A phenylalanine on one of the target's strands sat at the heart of this site, touched by both a helix and a strand of the starting 67-residue minibinder. The target was a peptidase M23 domain-containing protein from Bacillus sp. FJAT-50079, possibly just one domain of it.

Target sequence: MGNTGDVSGPTGIHLHFEVMINGVHQNPLNYVQTNNYSGWVETTSSWIYTNTSNGHIHTGWLNNGNNWYYLNPSTGLMDTGWVQVAGVWYYLHPQKQTDGTPQGAMATGWLQNGGHWYYLDPSNGAMKKGWIQYGGKWYYLTTVKTDKYPEGAMQTGWIQDAGSWYYLNTGGDMHTGWLNNVSTINSI

Starting binder: DEKEYNFALAFALDRAVLIYNAFNLEEEIKKEGFVDMTIIVRSSSGEKYTFPFRLRLKGGKLKIELQ

Here is the predicted structure of the unmutated complex.
């Protein structure tokens, strides 16, 4: 029995398909696989990736060409921009970067987006929150959205955390050292 | 609904690649420039989804455009 075109979907819904090639109905049960195209396939709005092992479209995380991509679990389409996976935020570049980083590739490190800075874990791309140390300096990344700062956004100026005041320089790094005021006693 | 539509689209794209391979459409696209492939998906829910694709090669790689 060849490929009948039936598949069971979410919650038990079954799908059938019919195919027309250049306007002529085809019988999918009569076709025989002759080759296995594998790799990226461009679509109208995005990309899909086919797996060499069986030719089916990939969903979820994909490592390809030294970059990570996320293929939407519902459609197989490559996601771009901010995505949340299991409660963790990631950023997938909407456009090819000037350094050659491809469209859709997961960002790592410092990211400037929407007027704010974010820090994505260099090892896995996860958006960091709270206090982080980078280059021997402390930074604060918003843990809970405020009017001024989205979740994950680097803060600057005076901030209060757990009842203590801190001053973050315009580059986001925490001020340390002597000042003629109380603010220096709260430095880490 | 949107969830069922997305599932049908994923299914249609998957089948389009399968049929591209099975009918050796690479050669037809090389000859004619493209192939039009319509995938009609029928759900046990009673819904019907029609996906009029155009298949091309771009730099030797398959491209599937929803018309």
């Amino acid at each position: 029995m060849g490929n009948t075109g039936d598949v069971s979907g979410p919650t038990g819904i079954h799908l059938h398909f019919e195919v027309m090639i250049n306007g002529v109905h085809q019988n999918p049960l009569n076709y025989v696989q002759t080759n296995n195209y594998s790799g990226w396939v461009e679509t109208t709005s995005s990309w899909i990736y086919t797996n060499t092992s069986n030719g089916h479209i990939h969903t979820g995380w994909l490592n390809n060409g030294n970059n990570w991509y996320y293929l939407n679990p519902s459609t197989g389409l490559m996601d771009t921009g901010w995505v949340q996976v299991a409660g963790v935020w990631y950023y997938l570049h909407p456009q090819k970067q000037t350094d050659g980083t491809p469209q859709g590739a997961m960002a790592t490190g410092w990211l400037q987006n929407g007027g704010h800075w974010y820090y994505l874990d260099p090892s896995n791309g996860a958006m960091k929150k709270g206090w982080i140390q980078y280059g021997g300096k402390w930074y604060y990344l918003t843990t809970v959205k405020t009017d001024k700062y989205p979740e994950g956004a680097m803060q600057t100026g005076w901030i209060q955390d757990a009842g203590s005041w801190y001053y973050l320089n315009t580059g986001g790094d925490m001020h340390t050292g002597w000042l003629n005021n109380v603010s220096t006693i709260n430095s880490i | 609904d949107e969830k069922e539509y997305n599932f049908a689209l994923a299914f249609a794209l998957d089948r389009a690649v399968l049929i591209y391979n099975a009918f050796n459409l690479e050669e037809e696209i090389k000859k004619e420039g493209f192939v039009d492939m319509t995938i009609i998906v029928r759900s046990s829910s009673g819904e019907k989804y029609t996906f009029p694709f155009r298949l091309r090669l771009k730099g030797g790689k398959l491209k599937i455009e929803l018309q």

That phenylalanine was target F17. The binder's first helix ran from target T75 past it to target Y37, while its first and third strands paired with target H16 to M20 and target E42 to T44, respectively. Residues below are the binder's unless marked as the target's. Every structure and binding effect described here was computed, not measured.

## Variant 1

The A10K-containing combination, A10->K/V41->I/R42->E, seemed to do nothing for predicted binding. K10 reached beyond target T75 to the backbone of target P73, but E42 gave up arginine's salt bridge to target E18. Gain and loss may have cancelled, and the start remained the incumbent.

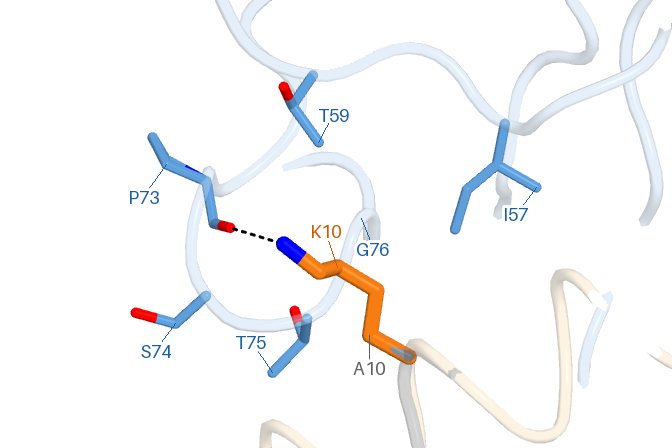
A10->K beside target P73, S74 and T75, with the old side chain gray, the new one orange and target residues blue. In every panel, a dashed line is a polar contact in that particular model; the text counts only contacts that most of the models share.

## Variant 2

The binder with R15->P/K63->E/L66->F was predicted to fall far short of the incumbent. It could not be placed reliably. R15 had rested on target F17, and proline there probably disrupted the helix; E63 may also have repelled target E42.

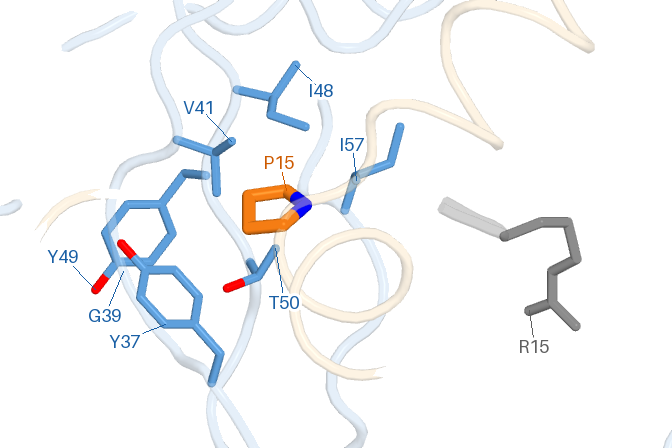
R15->P, laid onto the incumbent's pose, with target Y37, T50 and I57.

## Variant 3

A10->P/M37->D/I39->N was expected to leave the binder far less able to bind. No dependable complex emerged. Proline replaced a helical alanine, and polar groups replaced two hydrophobic side chains against target V19; either could have been responsible.

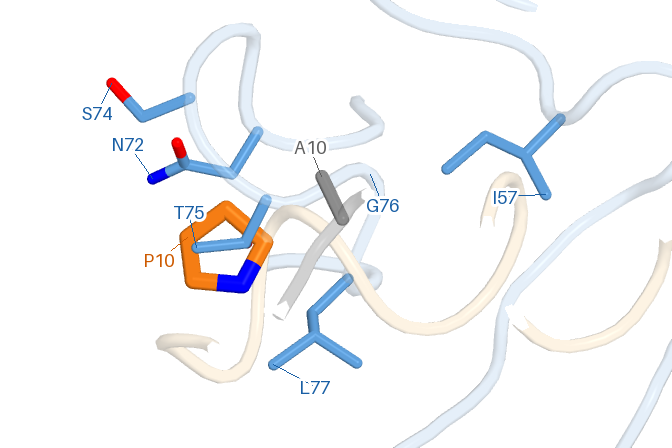
A10->P, laid onto the incumbent's pose, with target I57, S74 and T75.

## Variant 4

The Y20->W/A22->Y/S44->W change appeared neutral for modelled binding. W20 kept the aromatic contact with target Y37, while position 22 switched from target Y31 to target N36. W44 still touched target H14 without serine's hydrogen bonds, suggesting these were dispensable here.

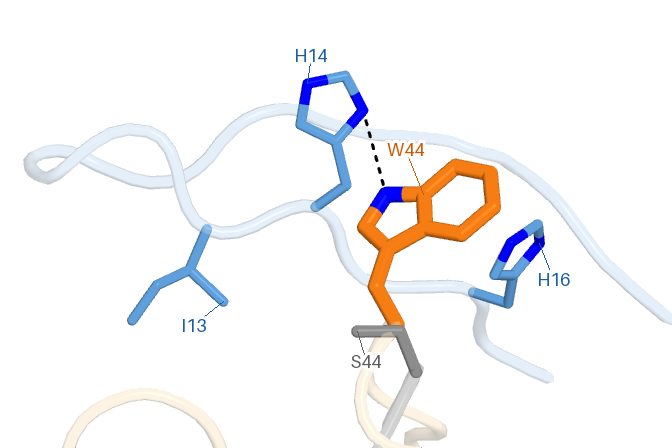
S44->W with target I13, H14 and H16.

## Variant 5

The binder with E4->V/I19->V/S43->H badly underperformed the incumbent in prediction. I19 had leaned on target F17 and V19, whereas E4 and S43 only grazed the target. The variant's placement was uncertain, and the old contacts did not explain so large a loss.

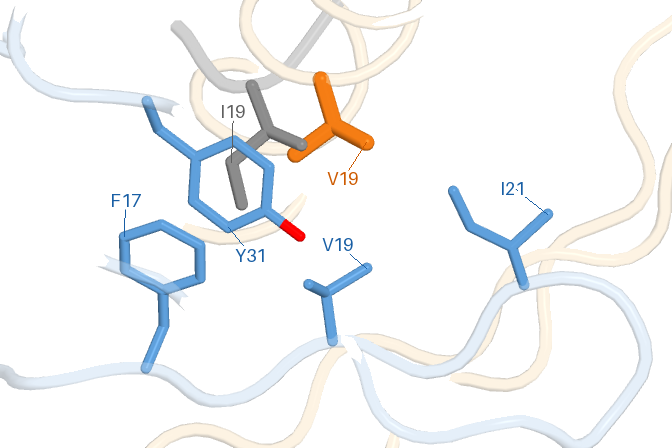
I19->V among target F17, V19, I21 and Y31.

## Variant 6

F7->E/A10->K/I19->T was predicted to leave the binder better able to bind. T19 met target I21 and hydrogen-bonded to target Y31, something isoleucine's side chain cannot do. K10 bonded to the backbone of target P73, while E7 largely surrendered phenylalanine's packing. The new polar contacts plausibly helped, though no edit was isolated. All three were carried forward in the new incumbent.

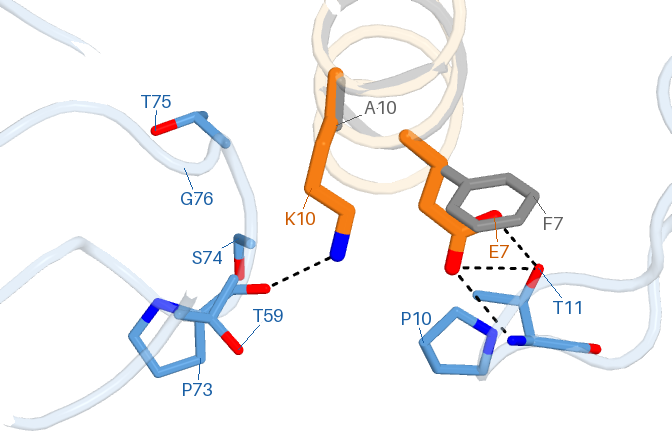
A10->K and F7->E with target P10, T11 and P73 to G76.

## Variant 7

The E7->L/F23->P/L66->K change seemed to hurt predicted binding greatly. F23 had nestled against target I21, Q26 and Y31; proline held no lasting contact, and T19 lost its bond to target Y31. K66 kept the backbone bond to target T44, so the damage more likely lay at the helix end.

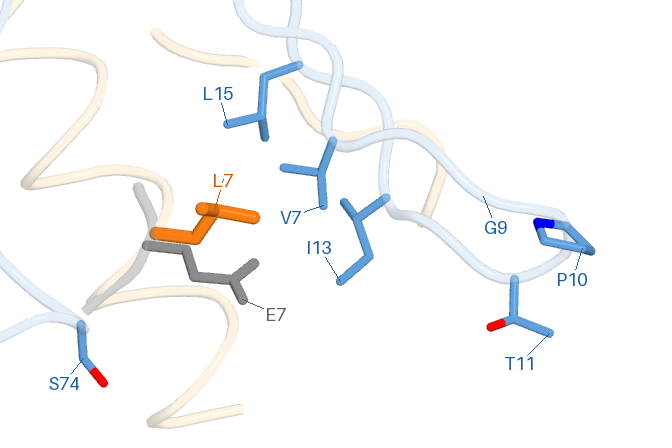
E7->L near target P10, T11 and L15.

## Variant 8

The binder with A22->S/K61->M/K63->R roughly matched the incumbent in computed binding. S22 added a backbone bond to target T34, M61 reached target W47, and R63 preserved the salt bridge to target E42. Packing lost at L18, M37 and S44 may have offset the additions.

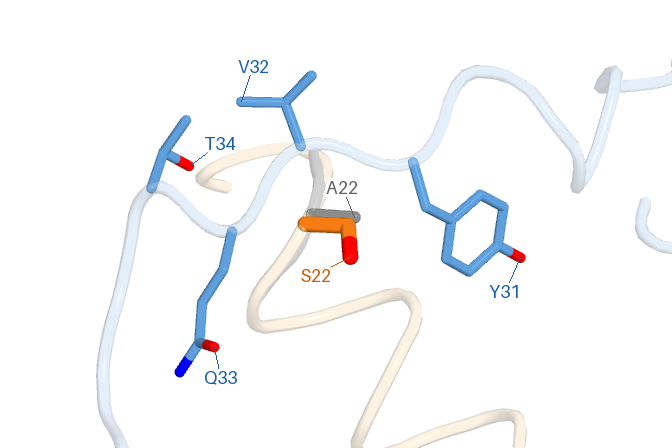
A22->S beside target Y31 to T34.

## Variant 9

L62->G/K63->V/E65->S was expected to weaken binding sharply. No trustworthy pose was found. Glycine removed the side chain that had lain against target Y37 and V41, and valine removed the charge paired with target E42, probably loosening the third strand's hold.

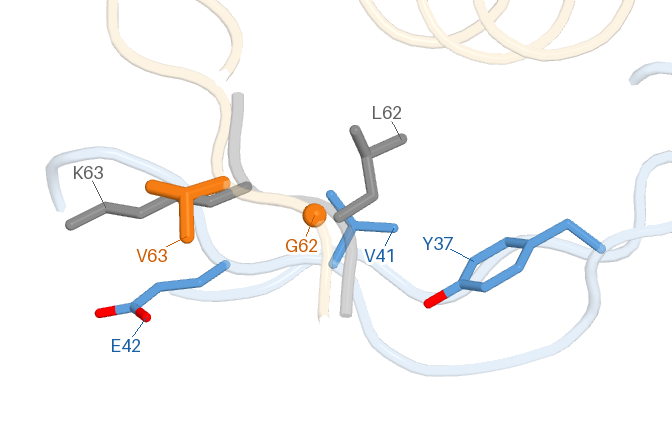
L62->G and K63->V with target Y37, V41 and E42.

## Variant 10

The D14->I/R15->L/K61->W change looked very harmful to modelled binding. The complex was poorly defined. D14 had hydrogen-bonded to the backbone of target I57, a role a hydrocarbon side chain cannot fill, although the other edits may have contributed.

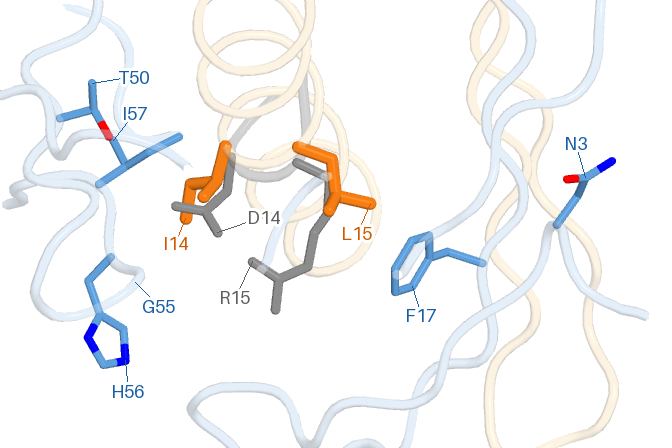
D14->I and R15->L with target F17, H56 and I57.

## Variant 11

The binder with E7->L/K10->A/V41->I was predicted to underperform the incumbent. Alanine kept only target T75 from lysine's contacts along the target's P73 to G76 loop. I41 gained target F17, apparently without making up the difference.

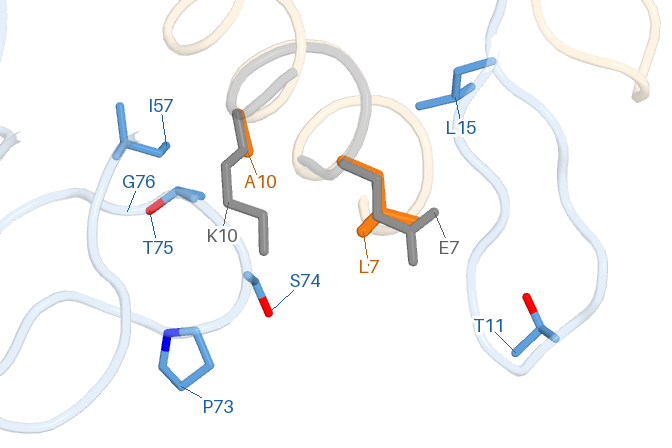
K10->A and E7->L with target L15 and P73 to G76.

## Variant 12

D14->A/R42->K/L62->N left the binder, by prediction, far less able to bind. Its position on the target was unresolved. Lysine conserved the charge at 42, so likelier causes were losing D14's bond to target I57 and putting a polar amide against target Y37 and V41.

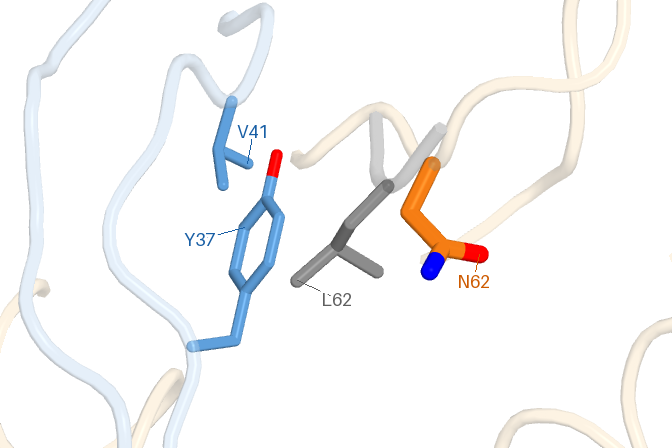
L62->N with target Y37 and V41.

## Variant 13

The K10->R/F23->L/L62->W change seemed to hurt computed binding. R10 still held the loop, through the backbone of target S74. However, L23 only brushed target I21 and Q26, and W62 lost target Y37 and E42, suggesting a poorer fit at both positions.

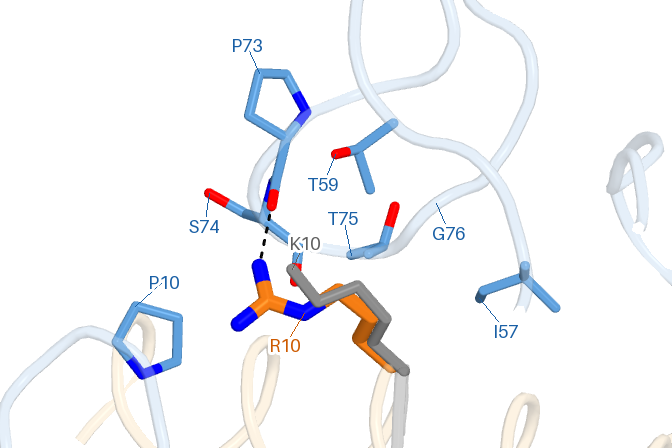
K10->R with target P10, S74 and T75.

## Variant 14

The binder with E7->D/S44->Y/L62->F trailed the incumbent in predicted binding. D7 stayed peripheral, and Y44 lost the hydrogen bonds to target H14, as W44 had in neutral variant 4. That pointed toward F62, which, like tryptophan, retained only target V41.

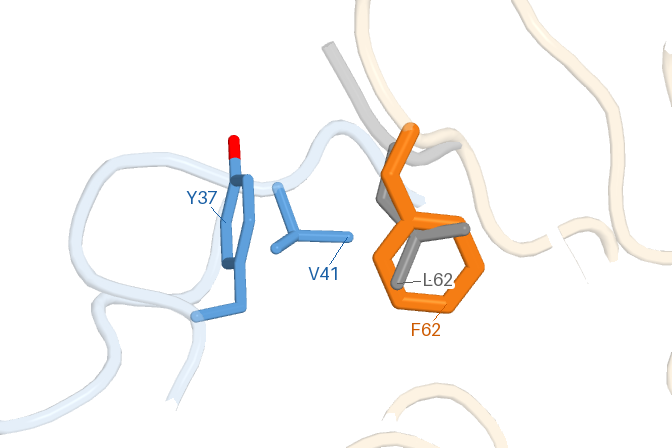
L62->F with target Y37 and V41.

## Variant 15

N6->D/K10->H/V17->Y was expected to leave the binder much less able to bind. No reliable arrangement emerged. Tyrosine may have been too bulky where V17 had met target T50, or the other edits may have disturbed contacts with target S74 and T75.

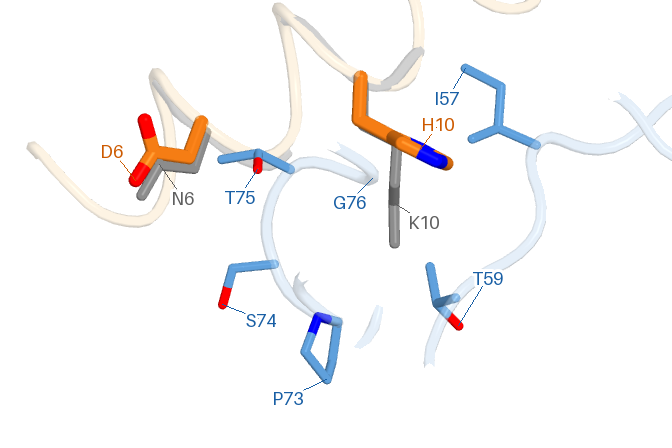
K10->H and N6->D, laid onto the incumbent's pose, with target P73 to G76.

## Variant 16

The E7->S/I39->R/S43->N change seemed to make little difference to predicted binding. R39 lay against target F17 and V19 as isoleucine had, presumably using its aliphatic stem. Positions 7 and 43 remained at the fringe of the interface.

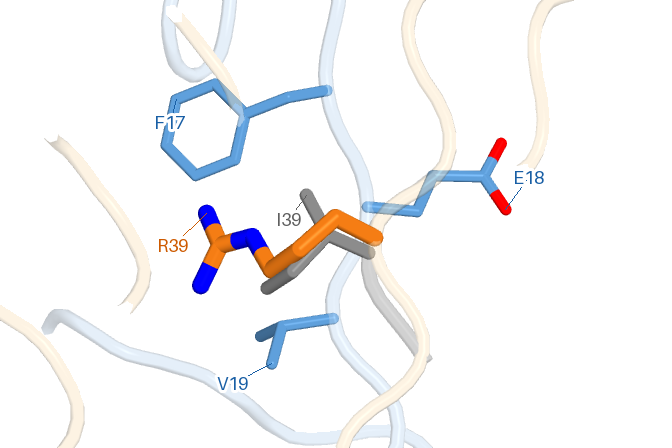
I39->R over target F17, E18 and V19.

## Variant 17

The binder with K10->H/R15->Q/R42->E was predicted to outbind the incumbent. H10 contacted target I57, S74 and T75, bonding to the backbone of target S74, and Q15 stayed on target F17. E42 traded the salt bridge to target E18 for packing against target H16, keeping the strand pairing. A closer fit may have helped, but no single edit could be credited. All three were kept.

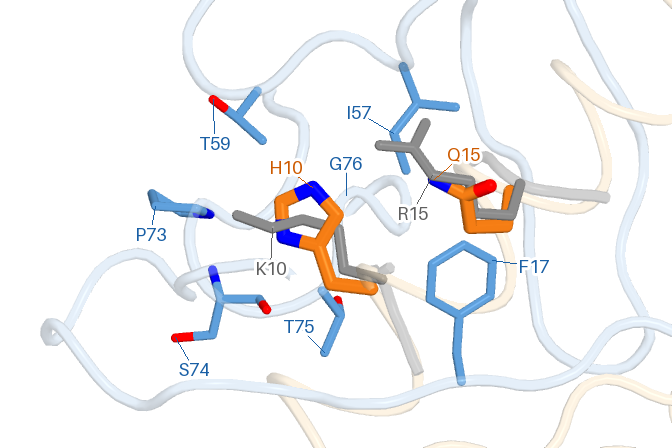
K10->H and R15->Q with target F17, I57, S74 and T75.

## The resulting design

Variant 17 was the best overall, with far better predicted binding than the start and a confidently modelled interface. It carried F7->E/A10->H/R15->Q/I19->T/R42->E.

Final binder: DEKEYNEALHFALDQAVLTYNAFNLEEEIKKEGFVDMTIIVESSSGEKYTFPFRLRLKGGKLKIELQ

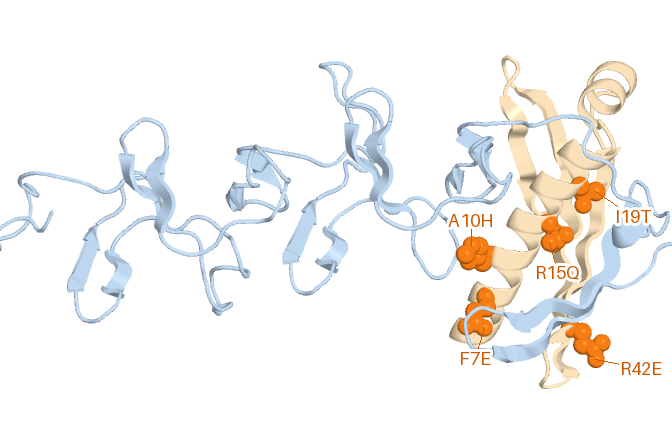
The final complex, with the target pale blue, the binder pale orange and side chains that differ from the start as orange spheres.

The predictions favored an unbroken helix alongside two strands paired with the target's backbone, through positions 36 to 42 and 62 to 66. On the helix, they favored histidine or lysine at 10 to hydrogen-bond with the loop around target S74, aspartate at 14 facing target H56 and I57, and threonine at 19 with phenylalanine at 23 against target I21 and Y31. F11 and Q15 covered target F17. On the third strand, they favored leucine at 62 against target Y37 and V41, and a positive side chain at 63 near target E42. Neither an aromatic ring at 7 nor a salt bridge from 42 appeared necessary.

Because edits always came in groups, these preferences remained inferences. The predictions argued against proline in the helix, nonpolar replacements at 14, loss of the ring at 23, and glycine, asparagine or aromatic side chains at 62.